Design review of a minibinder against an Enterococcus DUF4406 protein

The target is a DUF4406 domain-containing protein from Enterococcus, and the sequence used may cover just one domain. Its site is a mostly helical surface, rich in aromatic and aliphatic side chains and bordered by loops.

Target sequence: MSPKVVISGSMDFQKEYKELVQSFESKGCVVIDYPKLSNNLAEEYPIILSNYFRNIEAADIFYLFNKEKNEMPGYIGAASFSELAYAVSQNLIHDKQIEIILAERPAENVPCSPEVKLWLQYEWLKIDNETDRF

Starting 76-residue minibinder: LAERFRRLFARFLDLLMRAIARLFDSGDGDDEEEDRPVAAFSSAFNFLLRQFAEGTPEALARARRRFAELEREFAQ

The two are predicted to dock like this:
């Protein structure tokens, strides 16, 4: 079976997501979700997030594309954090083995960075080795 | 006891989802996020995970109290 990938991150990176999808597909993966633009985000967001949670439950890989935004290297916003927390909970509470990967280490001014650093120390997450993607 | 923790985590994620939806009510289609909710939720999530790992009735009581504090802060 092809590994299933969920990509998370800001909606600002649409071009990068298309490249990332191609990279995963070239390795034999199937990308089952990634951030998409929405014309009516406020009304659609509960459905979008619920669908993301269902896709994370099915995923073999959760990849958070946490590149710089708002002058914060490794930026993780509220929606991305909720998806990351859901993936972590699948492994710790439901005994799954989702590979959880961050594109970058969060900078110290990213609001969730103290906790994410602990999760990296516990090896619950890892930082992407870009050599393997390209 | 593990089932009670699982239900608490489900309630935590539901509260987070509602808090995020309120952030998007102030936006006009932009991915606008408020740093304070993220800091509070990430700290609480890590705390709840530590209580789950301990796995005692006392840890569950602490986890429930921390969730109640978060709920009061972000309810409404």

The binder meets the site with two helices. Helix 1 runs from target Ile93 and His94, past Tyr86, to Leu41 and Tyr45. Helix 2 runs back from target Pro111 and Cys112, past Glu115 and Trp119, to Leu92 and Ile93.

All structures and outcomes here are computed predictions, and none has been measured. Mutations always name binder residues, and each round is compared with the baseline, the best design up to that point.

Round 1 makes Ala2Arg, which is predicted to be strongly beneficial. Alanine, at the start of helix 1, has no stable contact with the target. Arginine reaches far enough to form a salt bridge with target Asp95 and a hydrogen bond to the backbone of target Ile93, while binder Leu49 also settles against Ile93. The long, positive side chain probably secures this end of the interface. Arg2 joins the baseline.

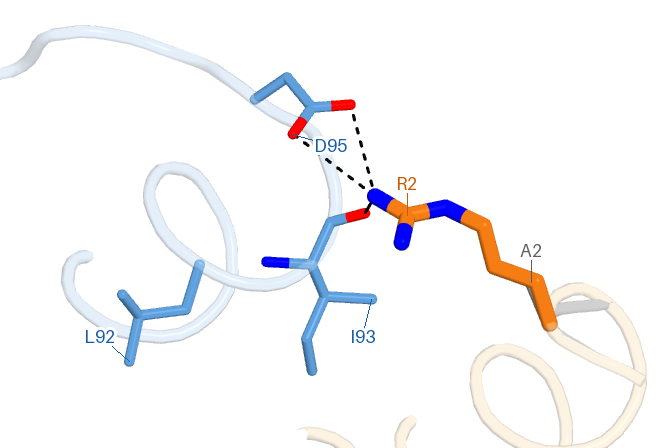
Ala2Arg beside target Leu92, Ile93 and Asp95, with the old side chain gray, the new one orange and target residues blue. Each close-up shows one of several predicted models, with close polar atoms joined by dashes; only those that persist from model to model count as bonds in the text.

Round 2 combines Arg6Tyr, Glu34Met and Asn46His, and ranks far lower. In the baseline, all three binder residues make hydrogen bonds: Arg6 to the backbone of target Ile93, Glu34 to target Tyr75 and Asn46 to target Trp119. Disrupting these may contribute, but the variant cannot be placed reliably on the target, and no single mutation can be blamed.

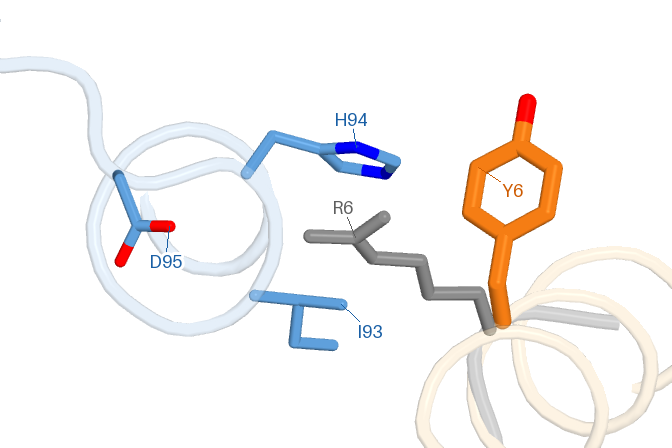
Arg6Tyr, laid onto the earlier design's pose, near target Ile93, His94 and Asp95.

In round 3, Phe9Tyr, Phe24Arg and Glu34Asp are together predicted to be strongly deleterious. Binder Phe9 normally rests on target Ile93, and Phe24 on target Leu41, Ala42 and Tyr45. The mutations bring a hydroxyl and a charge to these nonpolar contacts and shorten the acid that reaches target Tyr75. Burying polar groups is a plausible cost, though there is no trustworthy model of the complex to confirm it.

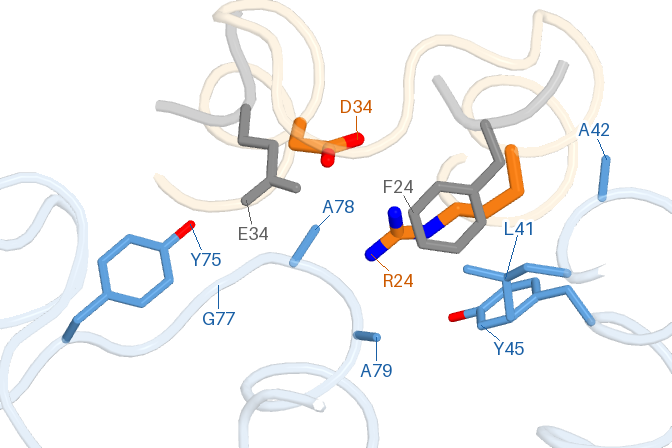
Phe24Arg and Glu34Asp with target Leu41, Ala42, Tyr45, Tyr75 and Ala78.

Round 4 tests Leu23Met, which is predicted to be neutral and is not kept. This helix 1 leucine only grazes target Ala78, and methionine makes no lasting contact. The hydrogen bond from binder Glu34 to target Tyr75 also disappears, suggesting that it matters little.

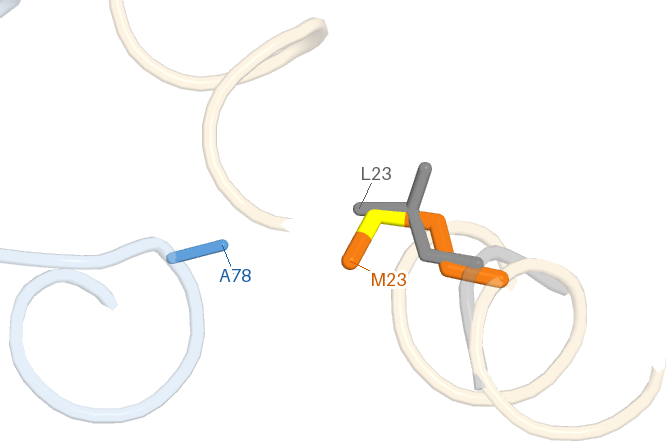
Leu23Met near target Ala78.

With Arg2Asn, Phe45Val and Asn46Phe, round 5 ranks far lower. Asparagine cannot reproduce the salt bridge to target Asp95. Valine has much less surface than the ring that covers target Ala85, Val88 and Trp119, and a phenylalanine side chain cannot replace the hydrogen bond from binder Asn46 to Trp119. Any of these could matter, but the variant's position on the target is too uncertain to show new contacts.

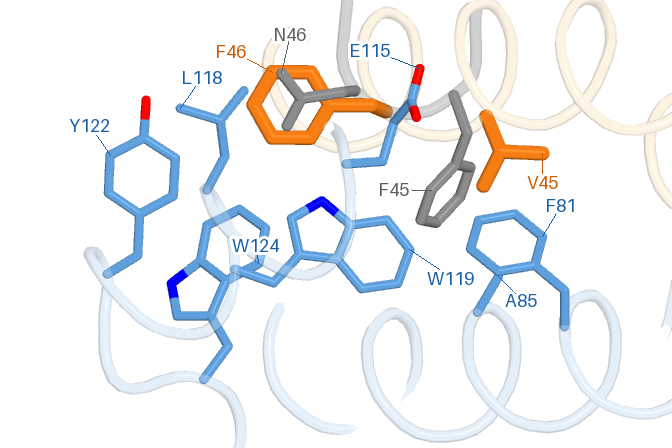
Asn46Phe and Phe45Val among target Phe81, Ala85, Glu115 and Trp119.

Round 6 brings Phe9Trp, Ser42Met and Phe45Val, a set predicted to be deleterious. Binder Trp9 leaves target Ile93 and hydrogen-bonds to Ser89. Met42 gives up the serine's contact with target Glu115 and touches Pro111, while Val45 keeps target Trp119 but trades Ala85 and Val88 for Phe81. The whole binder shifts, gaining contacts with target Phe53 and Lys69 but pulling its Leu16 off target Phe81 and its Ile20 off target Ala78. The new arrangement appears to fit less well.

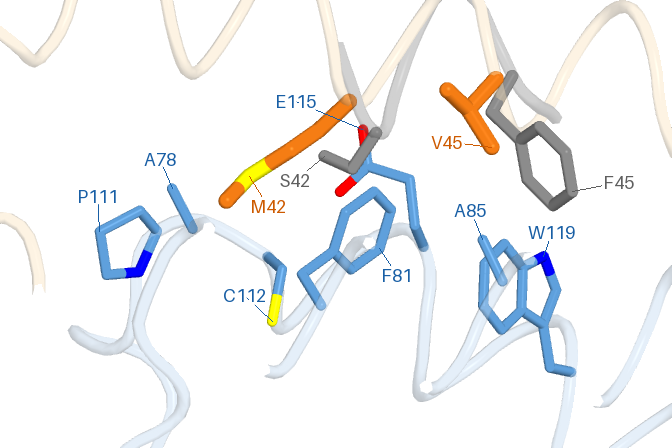
Ser42Met and Phe45Val with target Phe81, Ala85, Pro111, Cys112, Glu115 and Trp119.

Val38Phe, alone in round 7, ranks far lower. This helix 2 valine nestles among target Ala78, Phe81, Pro111 and Cys112, whereas phenylalanine touches only Ala78. The likely explanation is a hollow too small for the ring. Binder Glu34 also loses its bond to target Tyr75, but that loss is tolerated in round 4.

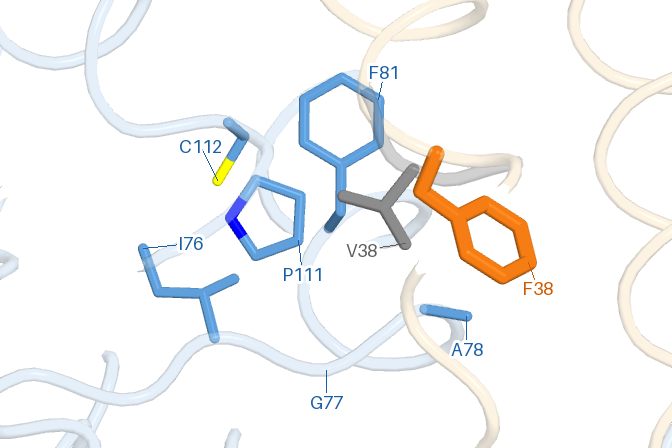
Val38Phe among target Ala78, Phe81, Pro111 and Cys112.

Round 8 makes Arg2Gln and is predicted to be strongly deleterious. Glutamine is polar but shorter and uncharged, and it keeps neither the salt bridge to target Asp95 nor the bond to the Ile93 backbone. Since alanine also fares poorly, the position seems to need the reach and charge of arginine.

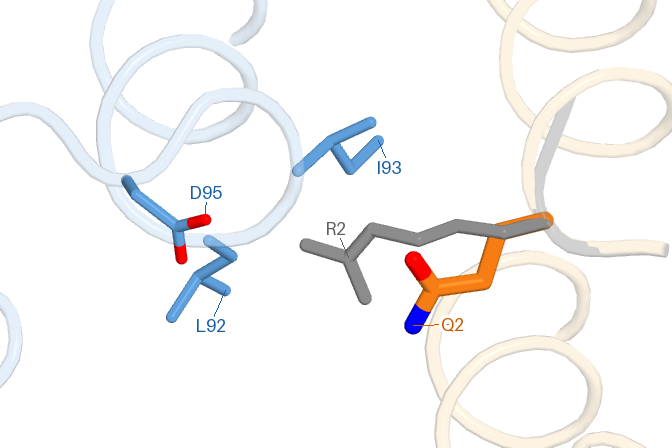
Arg2Gln beside target Leu92, Ile93 and Asp95.

Round 9 makes Leu13Phe, which ranks far higher. From the middle of helix 1, leucine contacts only target Tyr86. Phenylalanine keeps that contact and adds target Phe53, Ala85 and Ser89, apparently filling an aromatic-lined space that leucine leaves partly empty. The ring that seems too bulky at binder position 38 has room here. The baseline now carries Arg2 and Phe13.

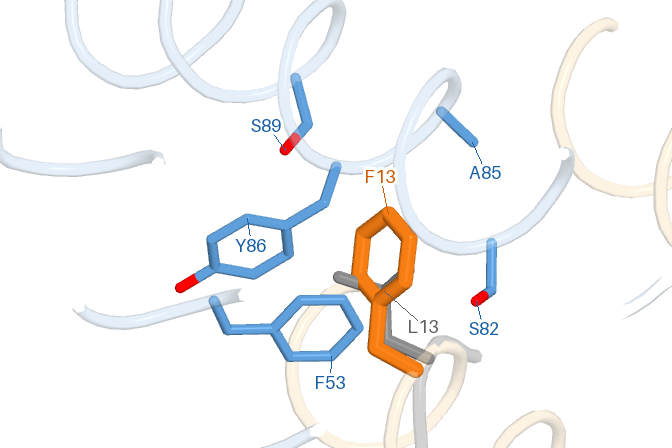
Leu13Phe among target Phe53, Ala85, Tyr86 and Ser89.

In round 10, Ser42Ala is predicted to be neutral. Alanine loses the hydrogen bond to target Glu115 but still lies against Phe81, Cys112 and Glu115, and binder Ala39 gains contact with target Pro111. The bond may do little more than repay the cost of taking the hydroxyl out of water. The baseline keeps serine.

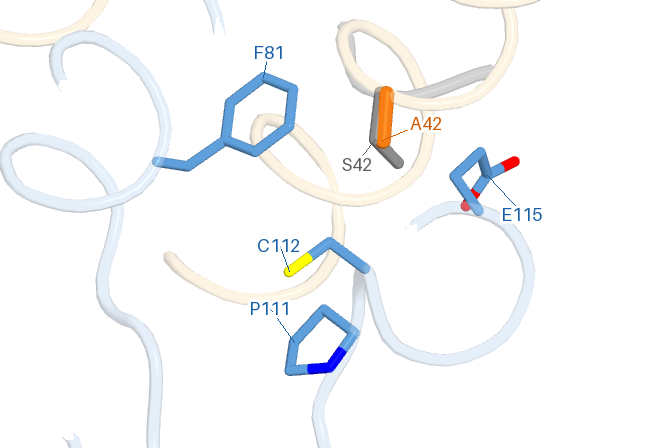
Ser42Ala with target Phe81, Pro111, Cys112 and Glu115.

Round 11 joins Phe9Met, Phe13Leu and Asp31Asn, and ranks far lower. Binder Met9 still meets target Ile93, and Asn31 gains a hydrogen bond to target Asn70. Leu13, however, falls back to target Tyr86 alone, and binder Met17 loses target Pro46. Given round 9, removing the ring at position 13 is the probable main cost, though the other mutations are not tested separately.

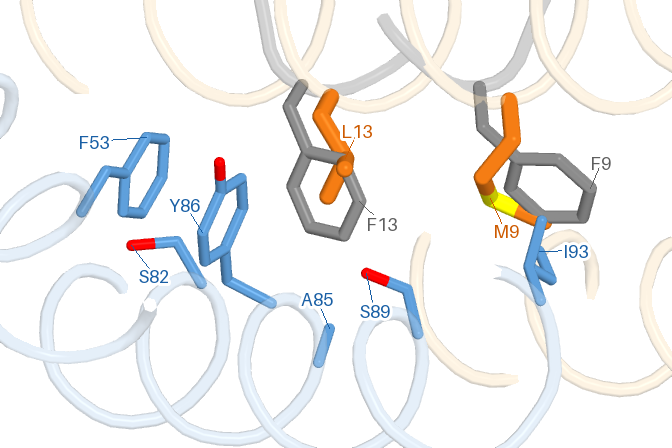
Phe13Leu and Phe9Met with target Phe53, Ala85, Tyr86, Ser89 and Ile93.

Asp35Phe, Ala39Asn and Ser42His, all on helix 2, make up round 12 and are predicted to be strongly deleterious. Binder position 35 moves from target Pro111 to Ala78, position 39 still only brushes Pro111, and His42 adds Pro111 while losing the bond to target Glu115. Binder Val38 comes away from target Ala78 and Phe81, so the added bulk may be lifting it from its hollow. A new salt bridge from binder Arg6 to target Asp95 does not compensate.

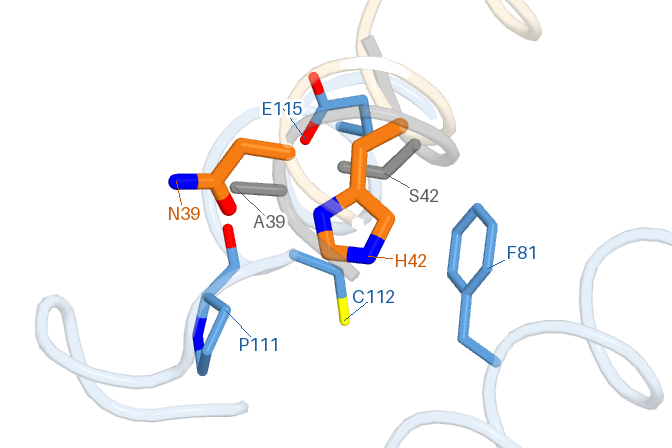
Ser42His and Ala39Asn near target Phe81, Pro111, Cys112 and Glu115.

Round 13, Asp25Arg, ranks level with the baseline and is not kept. Either side chain only skims target Ala42 from the end of helix 1, which probably explains why reversing the charge matters so little.

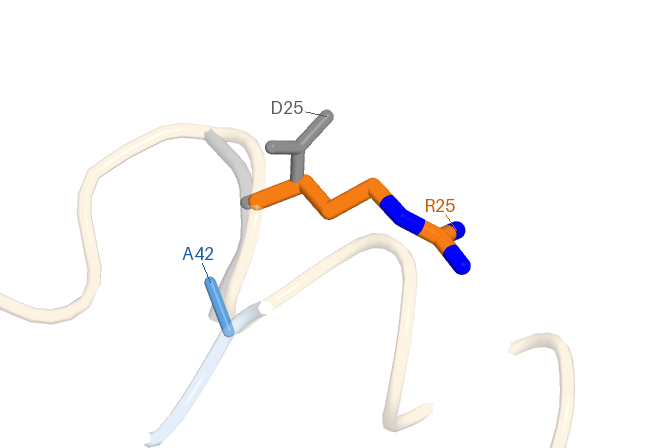
Asp25Arg near target Ala42.

Round 14 combines Asp25Leu, Ser42Thr and Leu49Val, and ranks lower. Binder Leu25 makes fuller contact with target Ala42, Thr42 keeps the serine's neighbors without its hydrogen bond, and the shorter Val49 holds target Leu92 but loses Ile93. Binder Arg6 gains a salt bridge to target Asp95, and Asn46 gains packing against target Trp119. With gains and losses mixed, the contacts do not single out a cause.

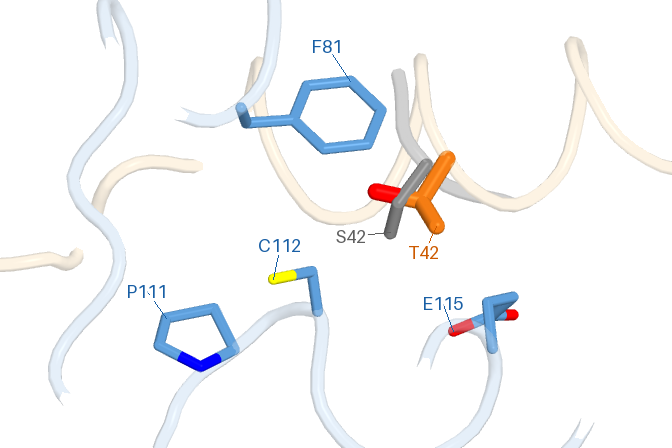
Ser42Thr with target Phe81, Pro111, Cys112 and Glu115.

In round 15, Ser42Ala, Phe67Leu and Ala75Glu are predicted to be neutral together and are not adopted. Binder Ala42 behaves as in round 10, while positions 67, on helix 3, and 75, in the tail, have no persistent target contact before or after. Binder Leu49 loses target Ile93 without evident penalty, so that loss alone is unlikely to explain round 14.

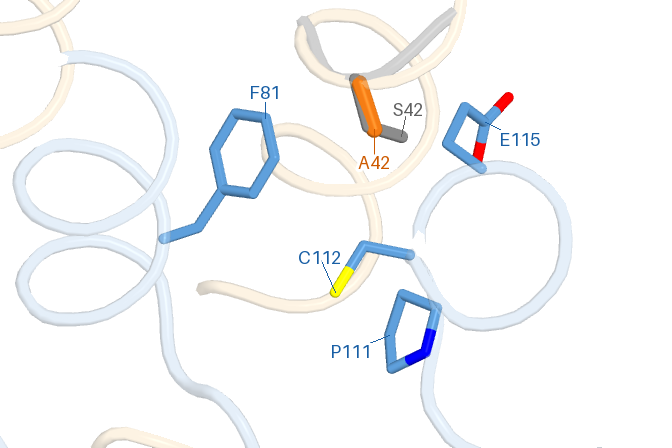
Ser42Ala beside target Phe81, Pro111, Cys112 and Glu115.

Round 16 tests Ala21Leu, which ranks about the same. Alanine on helix 1 hardly reaches target Tyr45, while leucine lies against both Tyr45 and Pro46. Extra nonpolar contact at this edge seems to add little, and the baseline stands.

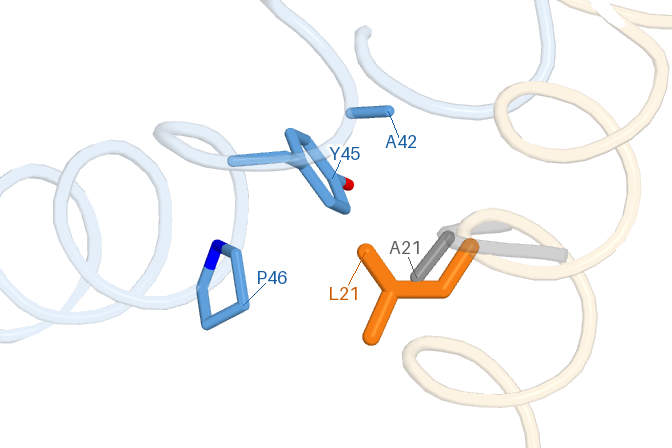
Ala21Leu near target Ala42, Tyr45 and Pro46.

Round 17 brings Phe24Ile, Pro37Ile and Ser42Ala, a set predicted to be beneficial. Binder Ile24 covers target Leu41, Ala42 and Tyr45 as phenylalanine does, binder Ala42 keeps the serine's packing partners, and position 37 stays off the interface. The contacts therefore do not explain the gain. Proline lacks a backbone amide hydrogen, so replacing it may steady helix 2, but only Ser42Ala has been tested alone, with a neutral result. All three enter the baseline.

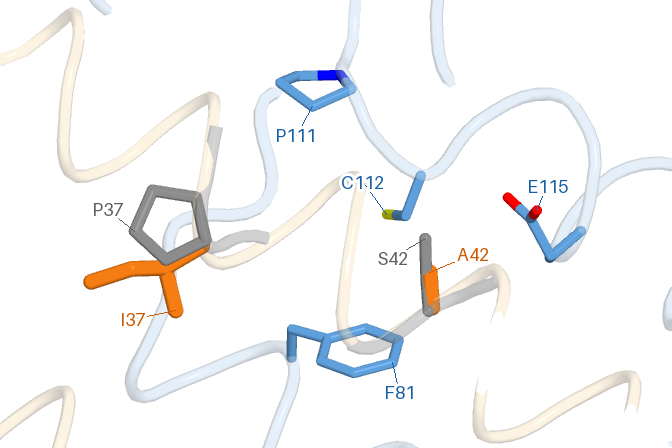
Ser42Ala and Pro37Ile with target Phe81, Pro111, Cys112 and Glu115.

Phe52Trp, in round 18, is predicted to be neutral and is not kept. Both rings rest on target Ile93 from helix 2, and tryptophan adds a hydrogen bond to the backbone of target Leu92. Meanwhile binder Arg2 loses its salt bridge to target Asp95, and binder Leu49 loses Ile93. The gain and losses may cancel.

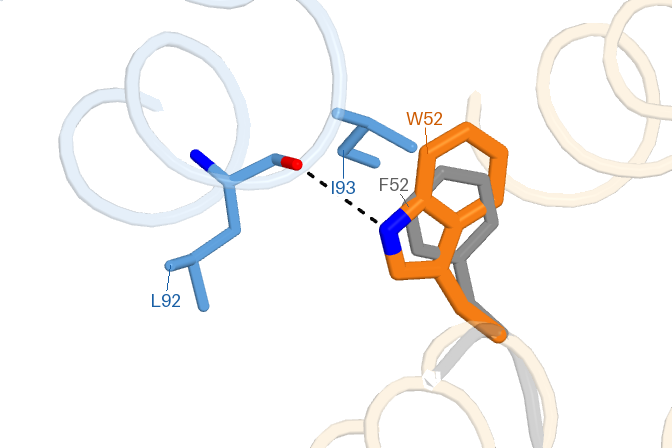
Phe52Trp beside target Leu92 and Ile93.

The best design is that of round 17, carrying Ala2Arg, Leu13Phe, Phe24Ile, Pro37Ile and Ser42Ala. It ranks far higher than the start, and its interface is predicted with confidence.

Final sequence: LRERFRRLFARFFDLLMRAIARLIDSGDGDDEEEDRIVAAFASAFNFLLRQFAEGTPEALARARRRFAELEREFAQ

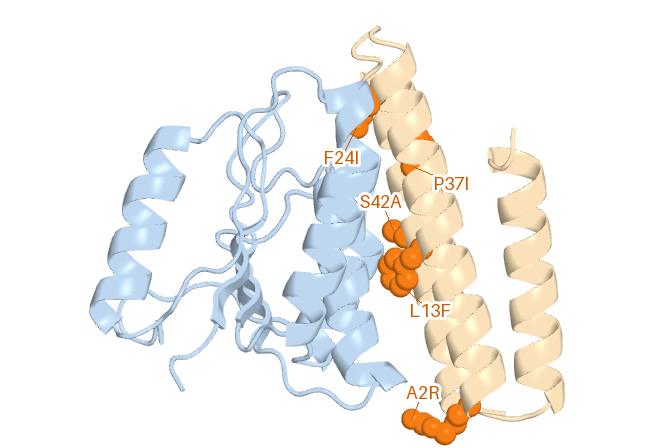
The final complex, with the target pale blue, the binder pale orange and side chains that differ from the start as orange spheres.

Against this target, the predictions favor a nonpolar two-helix face with a positive anchor at one end. Single mutations give the clearest support to three binder residues: Arg2 to reach target Asp95, Phe13 to fill the space beside target Phe53 and Tyr86, and a compact Val38 between target Phe81 and the Pro111 loop. Position 42 accepts serine or alanine, and position 24 is nonpolar in every baseline, as phenylalanine or isoleucine. Replacing Pro37 may also help.

The favored design also keeps binder Arg6, Phe9, Leu49 and Phe52 around target Ile93, binder Phe45 and Asn46 against target Trp119, and binder Leu16, Met17 and Ile20 as a nonpolar strip, although their individual contributions are unresolved. The predictions argue against alanine or glutamine at position 2, leucine at 13 and a ring at 38. Less firmly, because the mutations come in groups, they disfavor a charge at 24, added bulk at 42, a smaller side chain at 45 and a ring at 46. The changes tried at the edge, at positions 21, 23 and 25, offer no predicted gain.